Single-residue edits of a nanobody against bacterial methionine–tRNA ligase

The starting design was a 118-residue nanobody modelled on two segments of bacterial methionine–tRNA ligase. All structures and binding effects here were computed, and none was measured.

Target sequence: MITIDDFSKVEFKVGTVLEAEEVPGSDKLIKQIVDFGDEKRQILSGIKQWYKPKQLTGKQFVYVTNLEPRTMMGLQSQGMLLCADGKKPIPLKPSSKVPPGSKIR

Starting binder sequence: QVQLVESGGGLVQAGGSLRLSCVVSGSISGDTETGWYRQAPGKQRELVAAIDSDGNTNYVDSVKGRFTISKDNAKKTVYLQMNSLKPEDTADYFCNLIIFGRYIQSVWGQGTQVTVSS

Modelled complex:
């Protein structure tokens, strides 16, 4: 069990995918440039097996935005795309369009 | 819990060869991708070679034709064969393992020094 204080440590935001492309040399990673309103971030997600870049571009998803940046295949990832886990990972979306950078509660 | 140990570095004359090893210990829950990186004094760490979960390889231009990355899944080891070494290859070499489990993990080794003398 976690407390509300524990939950409050994680920062979630809605981001809009401006660009997406496959990562050279990786059979797992898609690179995204994600708009959070006041900033744009590069985020790498291990979803290449199930998605092509064009399926992500222009769409909004939920991201964790306060993870330490991680190096993957020579690139930095500044967030984590949230997915429902299963046979294939299904990215989480807002039910309606919202401003990029909308916080999650 | 997952640990990486590099070995095989040392002092070598220009034109020589070395083989680096990166031994993975601990439980791995997912496919992996591995990269060899290097960091020369005063410079940022850079990727030099990578191998994906299917065994496909990728190299930076400065090492193409001279370095070969490979893996032995039975030994949980990733290798970097470095041939035709040049003084500019002098650096600390690090392996990085990306584990595609429930969450992506990125694990670094401690590094092994390669010094190429002219």
């Amino acid at each position: 069990m976690i407390t509300i204080d524990d939950f409050s440590k994680v920062e979630f935001k809605v981001g809009t995918v401006l660009e997406a492309e496959e990562v050279p040399g990786s059979d797992k990673l898609i690179k995204q440039i994600v708009d959070f309103g006041d900033e744009k971030r590069q985020i790498l997600s291990g979803i290449k097996q199930w998605y092509k870049p064009k399926q992500l571009t222009g769409k909004q998803f939920v991201y964790v935005t306060n993870l330490e940046p991680r190096t993957m295949m020579g690139l930095q990832s500044q967030g984590m795309l949230l997915c429902a886990d299963g046979k294939k990972p299904i990215p989480l979306k807002p039910s309606s369009k919202v401003p990029p950078g909308s916080k999650i509660r | 819990q997952v640990q990486l140990v590099e070995s095989g570095g040392g002092l070598v004359q220009a034109g020589g060869s070395l083989r680096l090893s990166c031994v993975v210990s601990g439980s791995i829950s997912g496919d992996t991708e591995t990269g060899w990186y290097r960091q020369a004094p005063g410079k940022q760490r850079e990727l030099v070679a990578a191998i994906d979960s299917d065994g496909n390889t990728n190299y930076v231009d400065s090492v193409k034709g001279r370095f070969t990355i490979s893996k032995d899944n039975a030994k949980k080891t990733v290798y970097l064969q470095m041939n035709s070494l040049k003084p500019e290859d002098t650096a600390d070499y690090f392996c990085n393992l990306i584990i595609f489990g429930r969450y992506i993990q990125s694990v670094w080794g401690q590094g092994t020094q390669v010094t190429v003398s002219s």

Residues are numbered sequentially along each chain, not by an antibody scheme. The binder's CDR1 and CDR2 faced the target's G25–L29 loop. Its framework residues Y37, L47 and W108 lay along the target's T71–G74 stretch, while CDR3 reached both segments.

Round 1. S53D replaced a CDR2 serine that hydrogen-bonded to target D27. The variant was predicted to lose affinity. D53 made no stable target contact, and binder E33 and D52 lost packing against target K28 and D27, respectively. A carboxylate probably could not replace a hydroxyl donor beside an acidic partner.

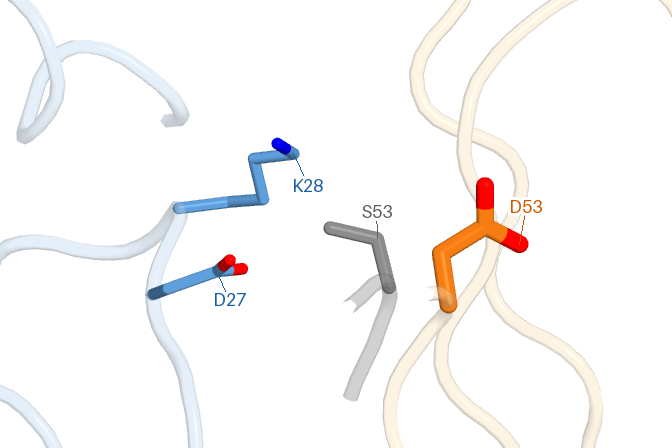
S53D near target D27 and K28, with the old side chain in gray, the new one in orange and target residues in blue. Throughout, dashed lines are the polar contacts of just the one model drawn; a bond that most other predictions lack is treated as absent in the text.

Round 2. F100W enlarged a CDR3 ring that rested against target K28, L29 and G46. With this edit, the modelled association deteriorated sharply. The binder could not be placed reliably, perhaps because the indole fitted poorly where the phenyl ring had sat.

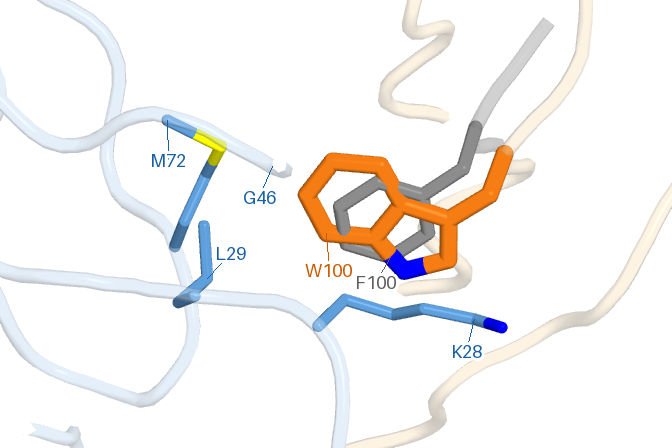
F100W with target K28, L29, G46 and M72.

Round 3. I98L altered a CDR3 side chain in contact with target M72. The binder ended up binding better in the prediction. L98 touched both M72 and M73, although binder S106 lost its hydrogen bond to the target T71 backbone. Moving the branch one carbon outward probably let the side chain nestle against both methionines. The edit was carried forward.

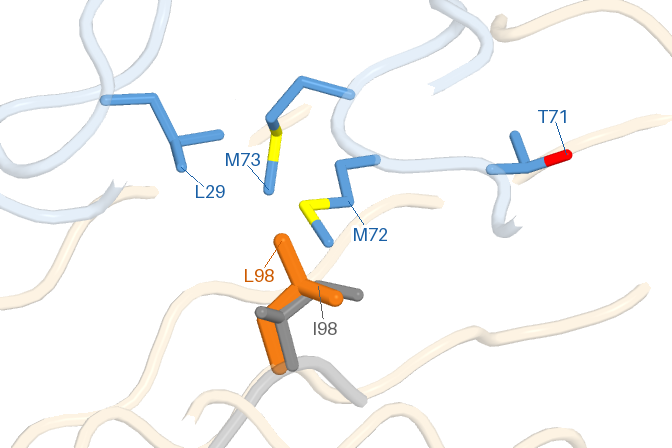
I98L with target L29, T71, M72 and M73.

Round 4. I104W changed a CDR3 residue that lay against target M72 and hydrogen-bonded through its backbone to target R70. Relative to the best design so far, this was computed to be a strongly affinity-reducing change. No dependable binding geometry emerged. The bulkier side chain may have disturbed the backbone pairing.

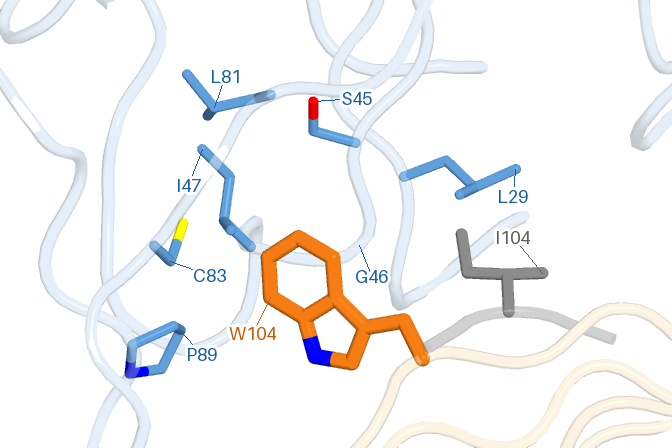
I104W with target residues including L29, G46, I47 and L81.

Round 5. D31E lengthened a CDR1 acid that packed against target K28 and formed a salt bridge with it. The variant lost predicted affinity. E31 kept both interactions, and binder S53 gained a hydrogen bond to K28, so the contacts did not explain the decline. The longer, more flexible side chain may have been costlier to hold in place.

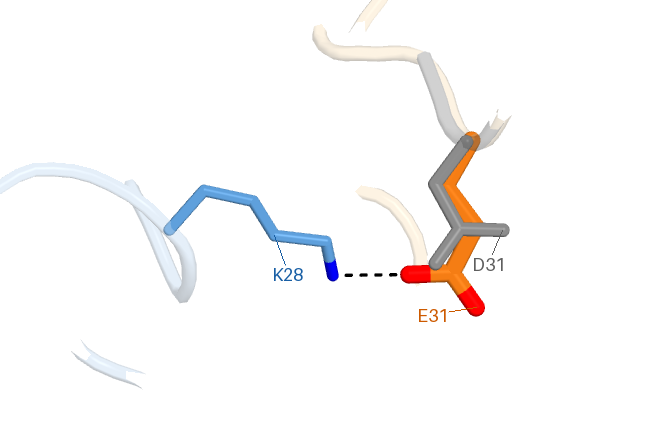
D31E beside target K28.

Round 6. F100I put a branched aliphatic residue in place of the ring touching target K28, L29 and G46. The computed association deteriorated markedly. I100 kept K28 and L29 but missed G46. Binder R102 gained a salt bridge with target D85, while binder N58 lost target G25. Isoleucine presumably covered this surface less well than a flat ring.

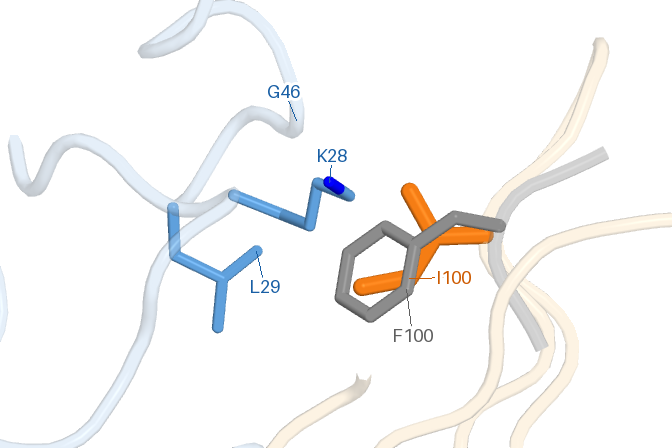
F100I with target K28, L29 and G46.

Round 7. A50I enlarged a CDR2 residue that only grazed target G25 and M73. The binder was predicted to end up binding much worse. I50 packed against both, but binder L47 lost M73 and binder N58 lost G25. The added bulk seemed to gain its contacts by displacing its neighbours.

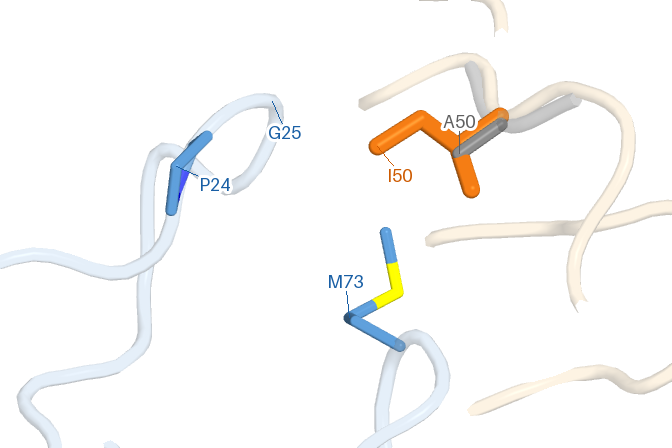
A50I with target P24, G25 and M73.

Round 8. N58W replaced a CDR2 asparagine lying against target G25. In the modelled complex, this change reduced affinity greatly. The binder's position became uncertain, possibly because the edge of the target loop left little room for an indole.

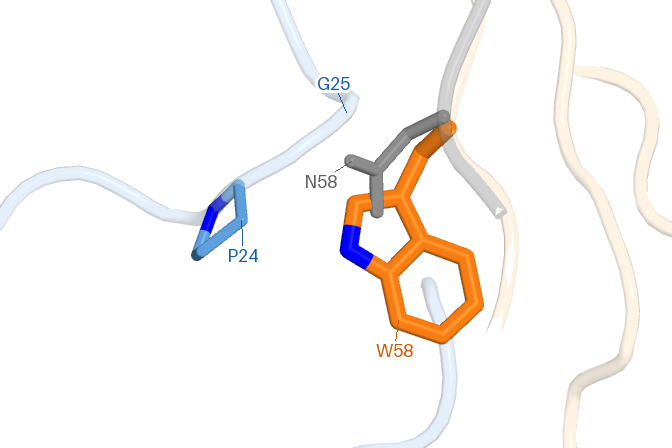
N58W, laid onto the earlier design's pose, with target P24 and G25.

Round 9. R102F removed a CDR3 arginine that made only marginal contact with target D85. The variant suffered a large predicted loss of affinity. F102 was equally marginal against D85, so the contacts gave no clear explanation. Electrostatic attraction to the aspartate, which needs no close packing, may have been lost.

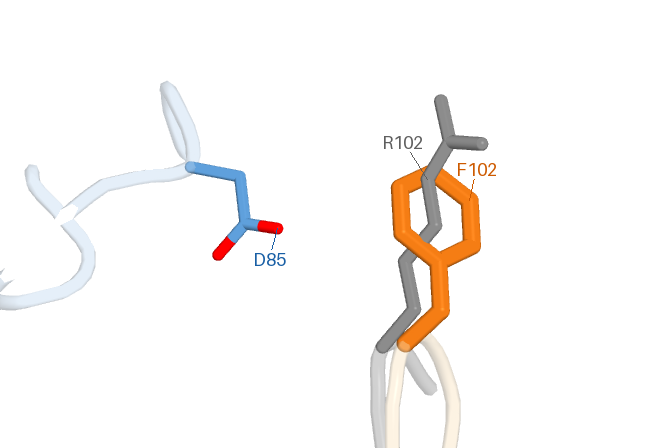
R102F near target D85.

Round 10. D52K reversed the charge of a CDR2 residue that touched target S26 and D27, close to the latter's negative charge. With this edit, the association appeared to deteriorate in the model. K52 formed a salt bridge with D27 and contacted target G25 as well as S26 and D27. Its length and flexibility may have cost more than the charge pairing returned.

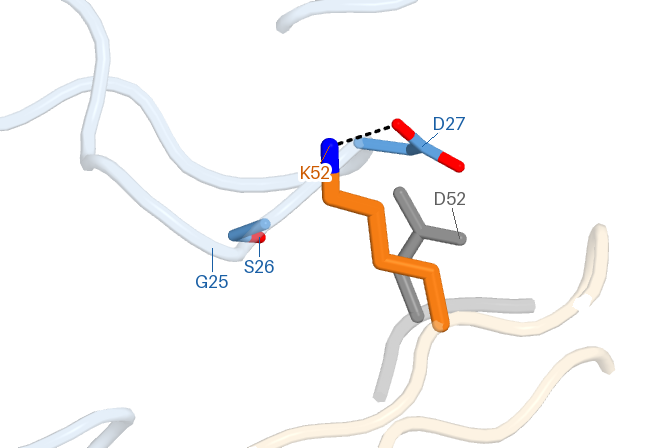
D52K with target G25, S26 and D27.

Round 11. E33R changed a CDR1 glutamate that hydrogen-bonded to target S26 and the backbone of D27 and K28. It also packed against target S26, K28 and M73, and sat near the like charge of D27. The binder ended up with far worse computed binding, and its placement was unreliable. The carboxylate probably accepted hydrogen bonds from the loop's backbone amides, a role that arginine's side chain could not fill.

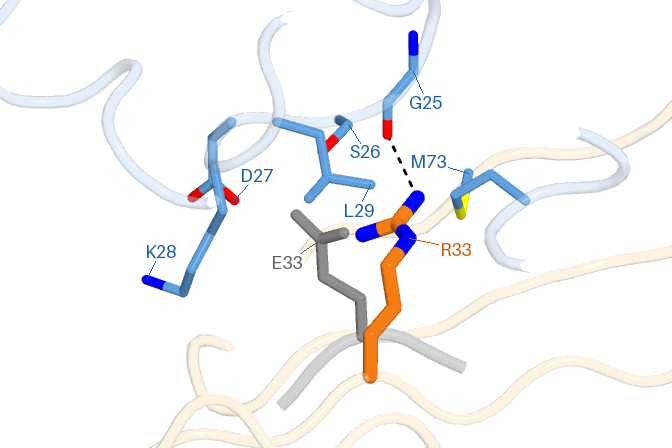
E33R with target G25–L29 and M73.

Round 12. D31N neutralized the aspartate that was salt-bridged to target K28. This was predicted to be a severely affinity-reducing change. N31 still touched K28, and binder S53 gained a hydrogen bond to it, but the salt bridge was gone. Alongside the smaller loss with glutamate, this suggested that charge mattered most here and length second.

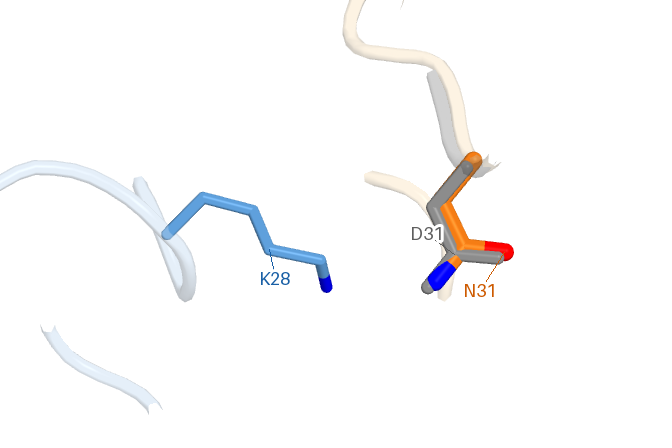
D31N beside target K28.

Round 13. F100L substituted leucine for the ring against target K28, L29 and G46. The variant was expected to lose much of its affinity. The model did not settle on a trustworthy arrangement. With the tryptophan and isoleucine results, this implied a need for phenylalanine's size and flatness, beyond hydrophobicity alone.

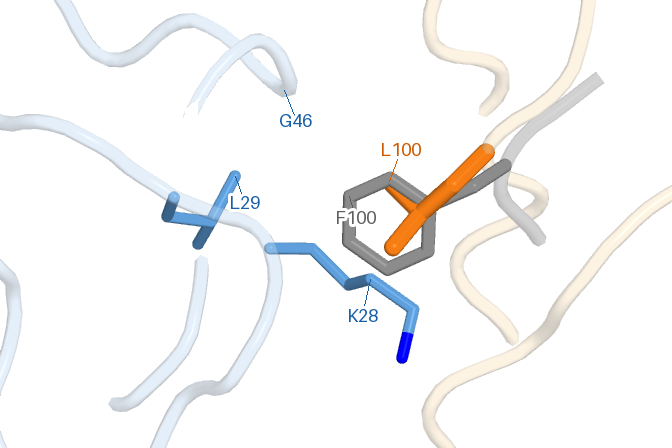
F100L with target K28, L29 and G46.

Round 14. L98F introduced a ring where leucine touched target M72 and M73. The predicted association deteriorated substantially, and the complex could not be modelled with confidence. Aromatic rings often pair well with methionine, but this one was probably too wide and rigid for the space.

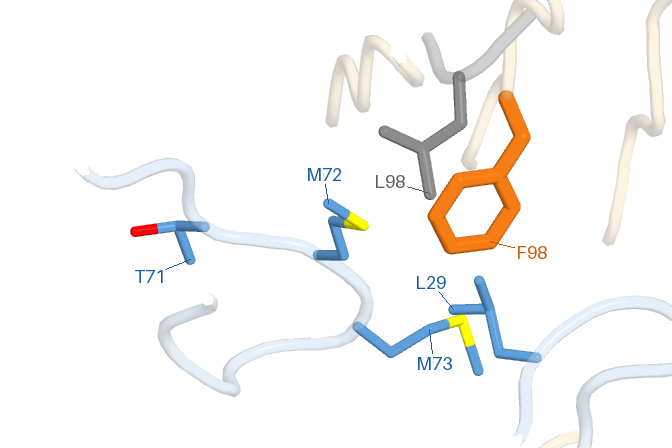
L98F with target L29, T71, M72 and M73.

Round 15. D52S replaced the aspartate against target S26 and D27 with a small, neutral residue. The binder ended up with better predicted binding. S52 kept both contacts and hydrogen-bonded to D27. Binder N56 and the backbone of binder D54 also gained hydrogen bonds to D27, against which D54 now packed. Binder N58 and W108 lost target G25 and T71, respectively. Serine probably relieved repulsion without lysine's bulk, letting CDR2 close around D27. The edit was carried forward.

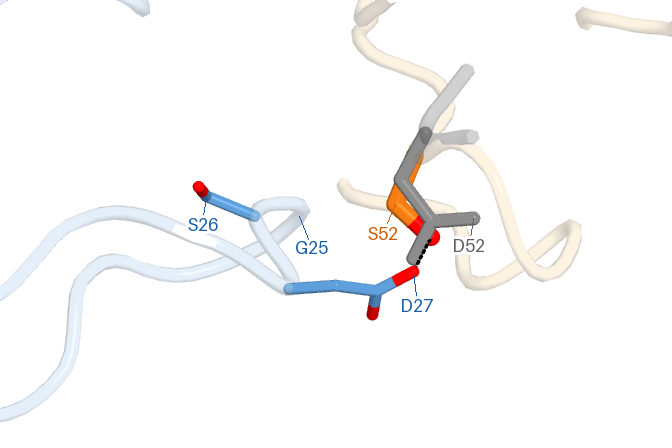
D52S with target G25, S26 and D27.

Round 16. L98W placed tryptophan at the position touching target M72 and M73. Against the best design so far, it was computed to be a heavily affinity-reducing change. No credible binding arrangement was found. As with phenylalanine, the ring system likely exceeded the room available.

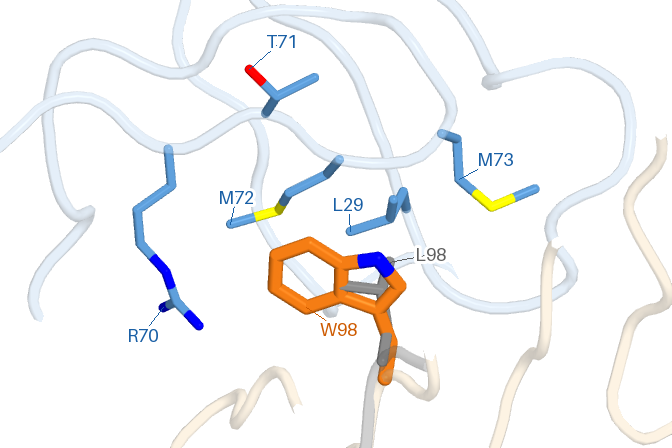
L98W with target L29 and R70–M73.

The best design overall carried I98L+D52S. It was predicted to bind far better than the start, with a confidently modelled interface.

Final binder sequence: QVQLVESGGGLVQAGGSLRLSCVVSGSISGDTETGWYRQAPGKQRELVAAISSDGNTNYVDSVKGRFTISKDNAKKTVYLQMNSLKPEDTADYFCNLLIFGRYIQSVWGQGTQVTVSS

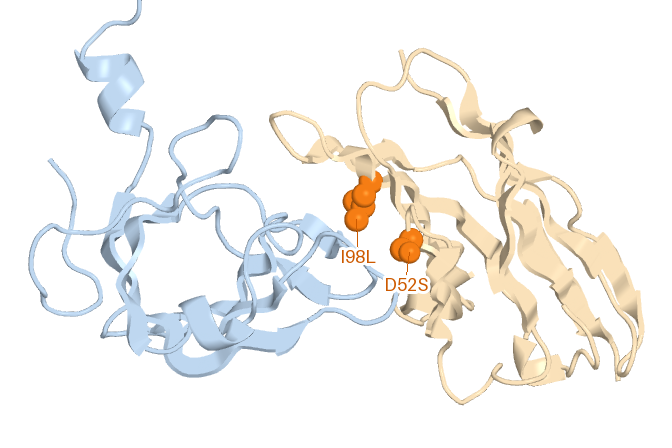
The final complex, with the target in pale blue, the binder in pale orange and the I98L+D52S side chains as orange spheres.

On the target's S26–L29 loop, the predictions favored closely matched polar side chains: a short acid at binder position 31 for K28, and glutamate at 33 for S26 and the loop backbone. Target D27 was best served by small hydrogen-bond donors, the serines at binder 52 and 53, supported by N56 and the D54 backbone. Arginine was preferred to phenylalanine at binder 102, where it finally formed a salt bridge with target D85.

For nonpolar packing, the predictions favored leucine at binder 98 against target M72 and M73, and phenylalanine at 100 against K28 and L29. Binder I104 added M72 contact and a backbone bond to R70, while the unedited Y37 and L47 lay along target T71–G74. The changes to avoid were extra bulk at binder 50, 58, 98 or 104, replacement of F100, loss of the acid at 31 or 33, and an aspartate at 53 or a lysine at 52 beside target D27.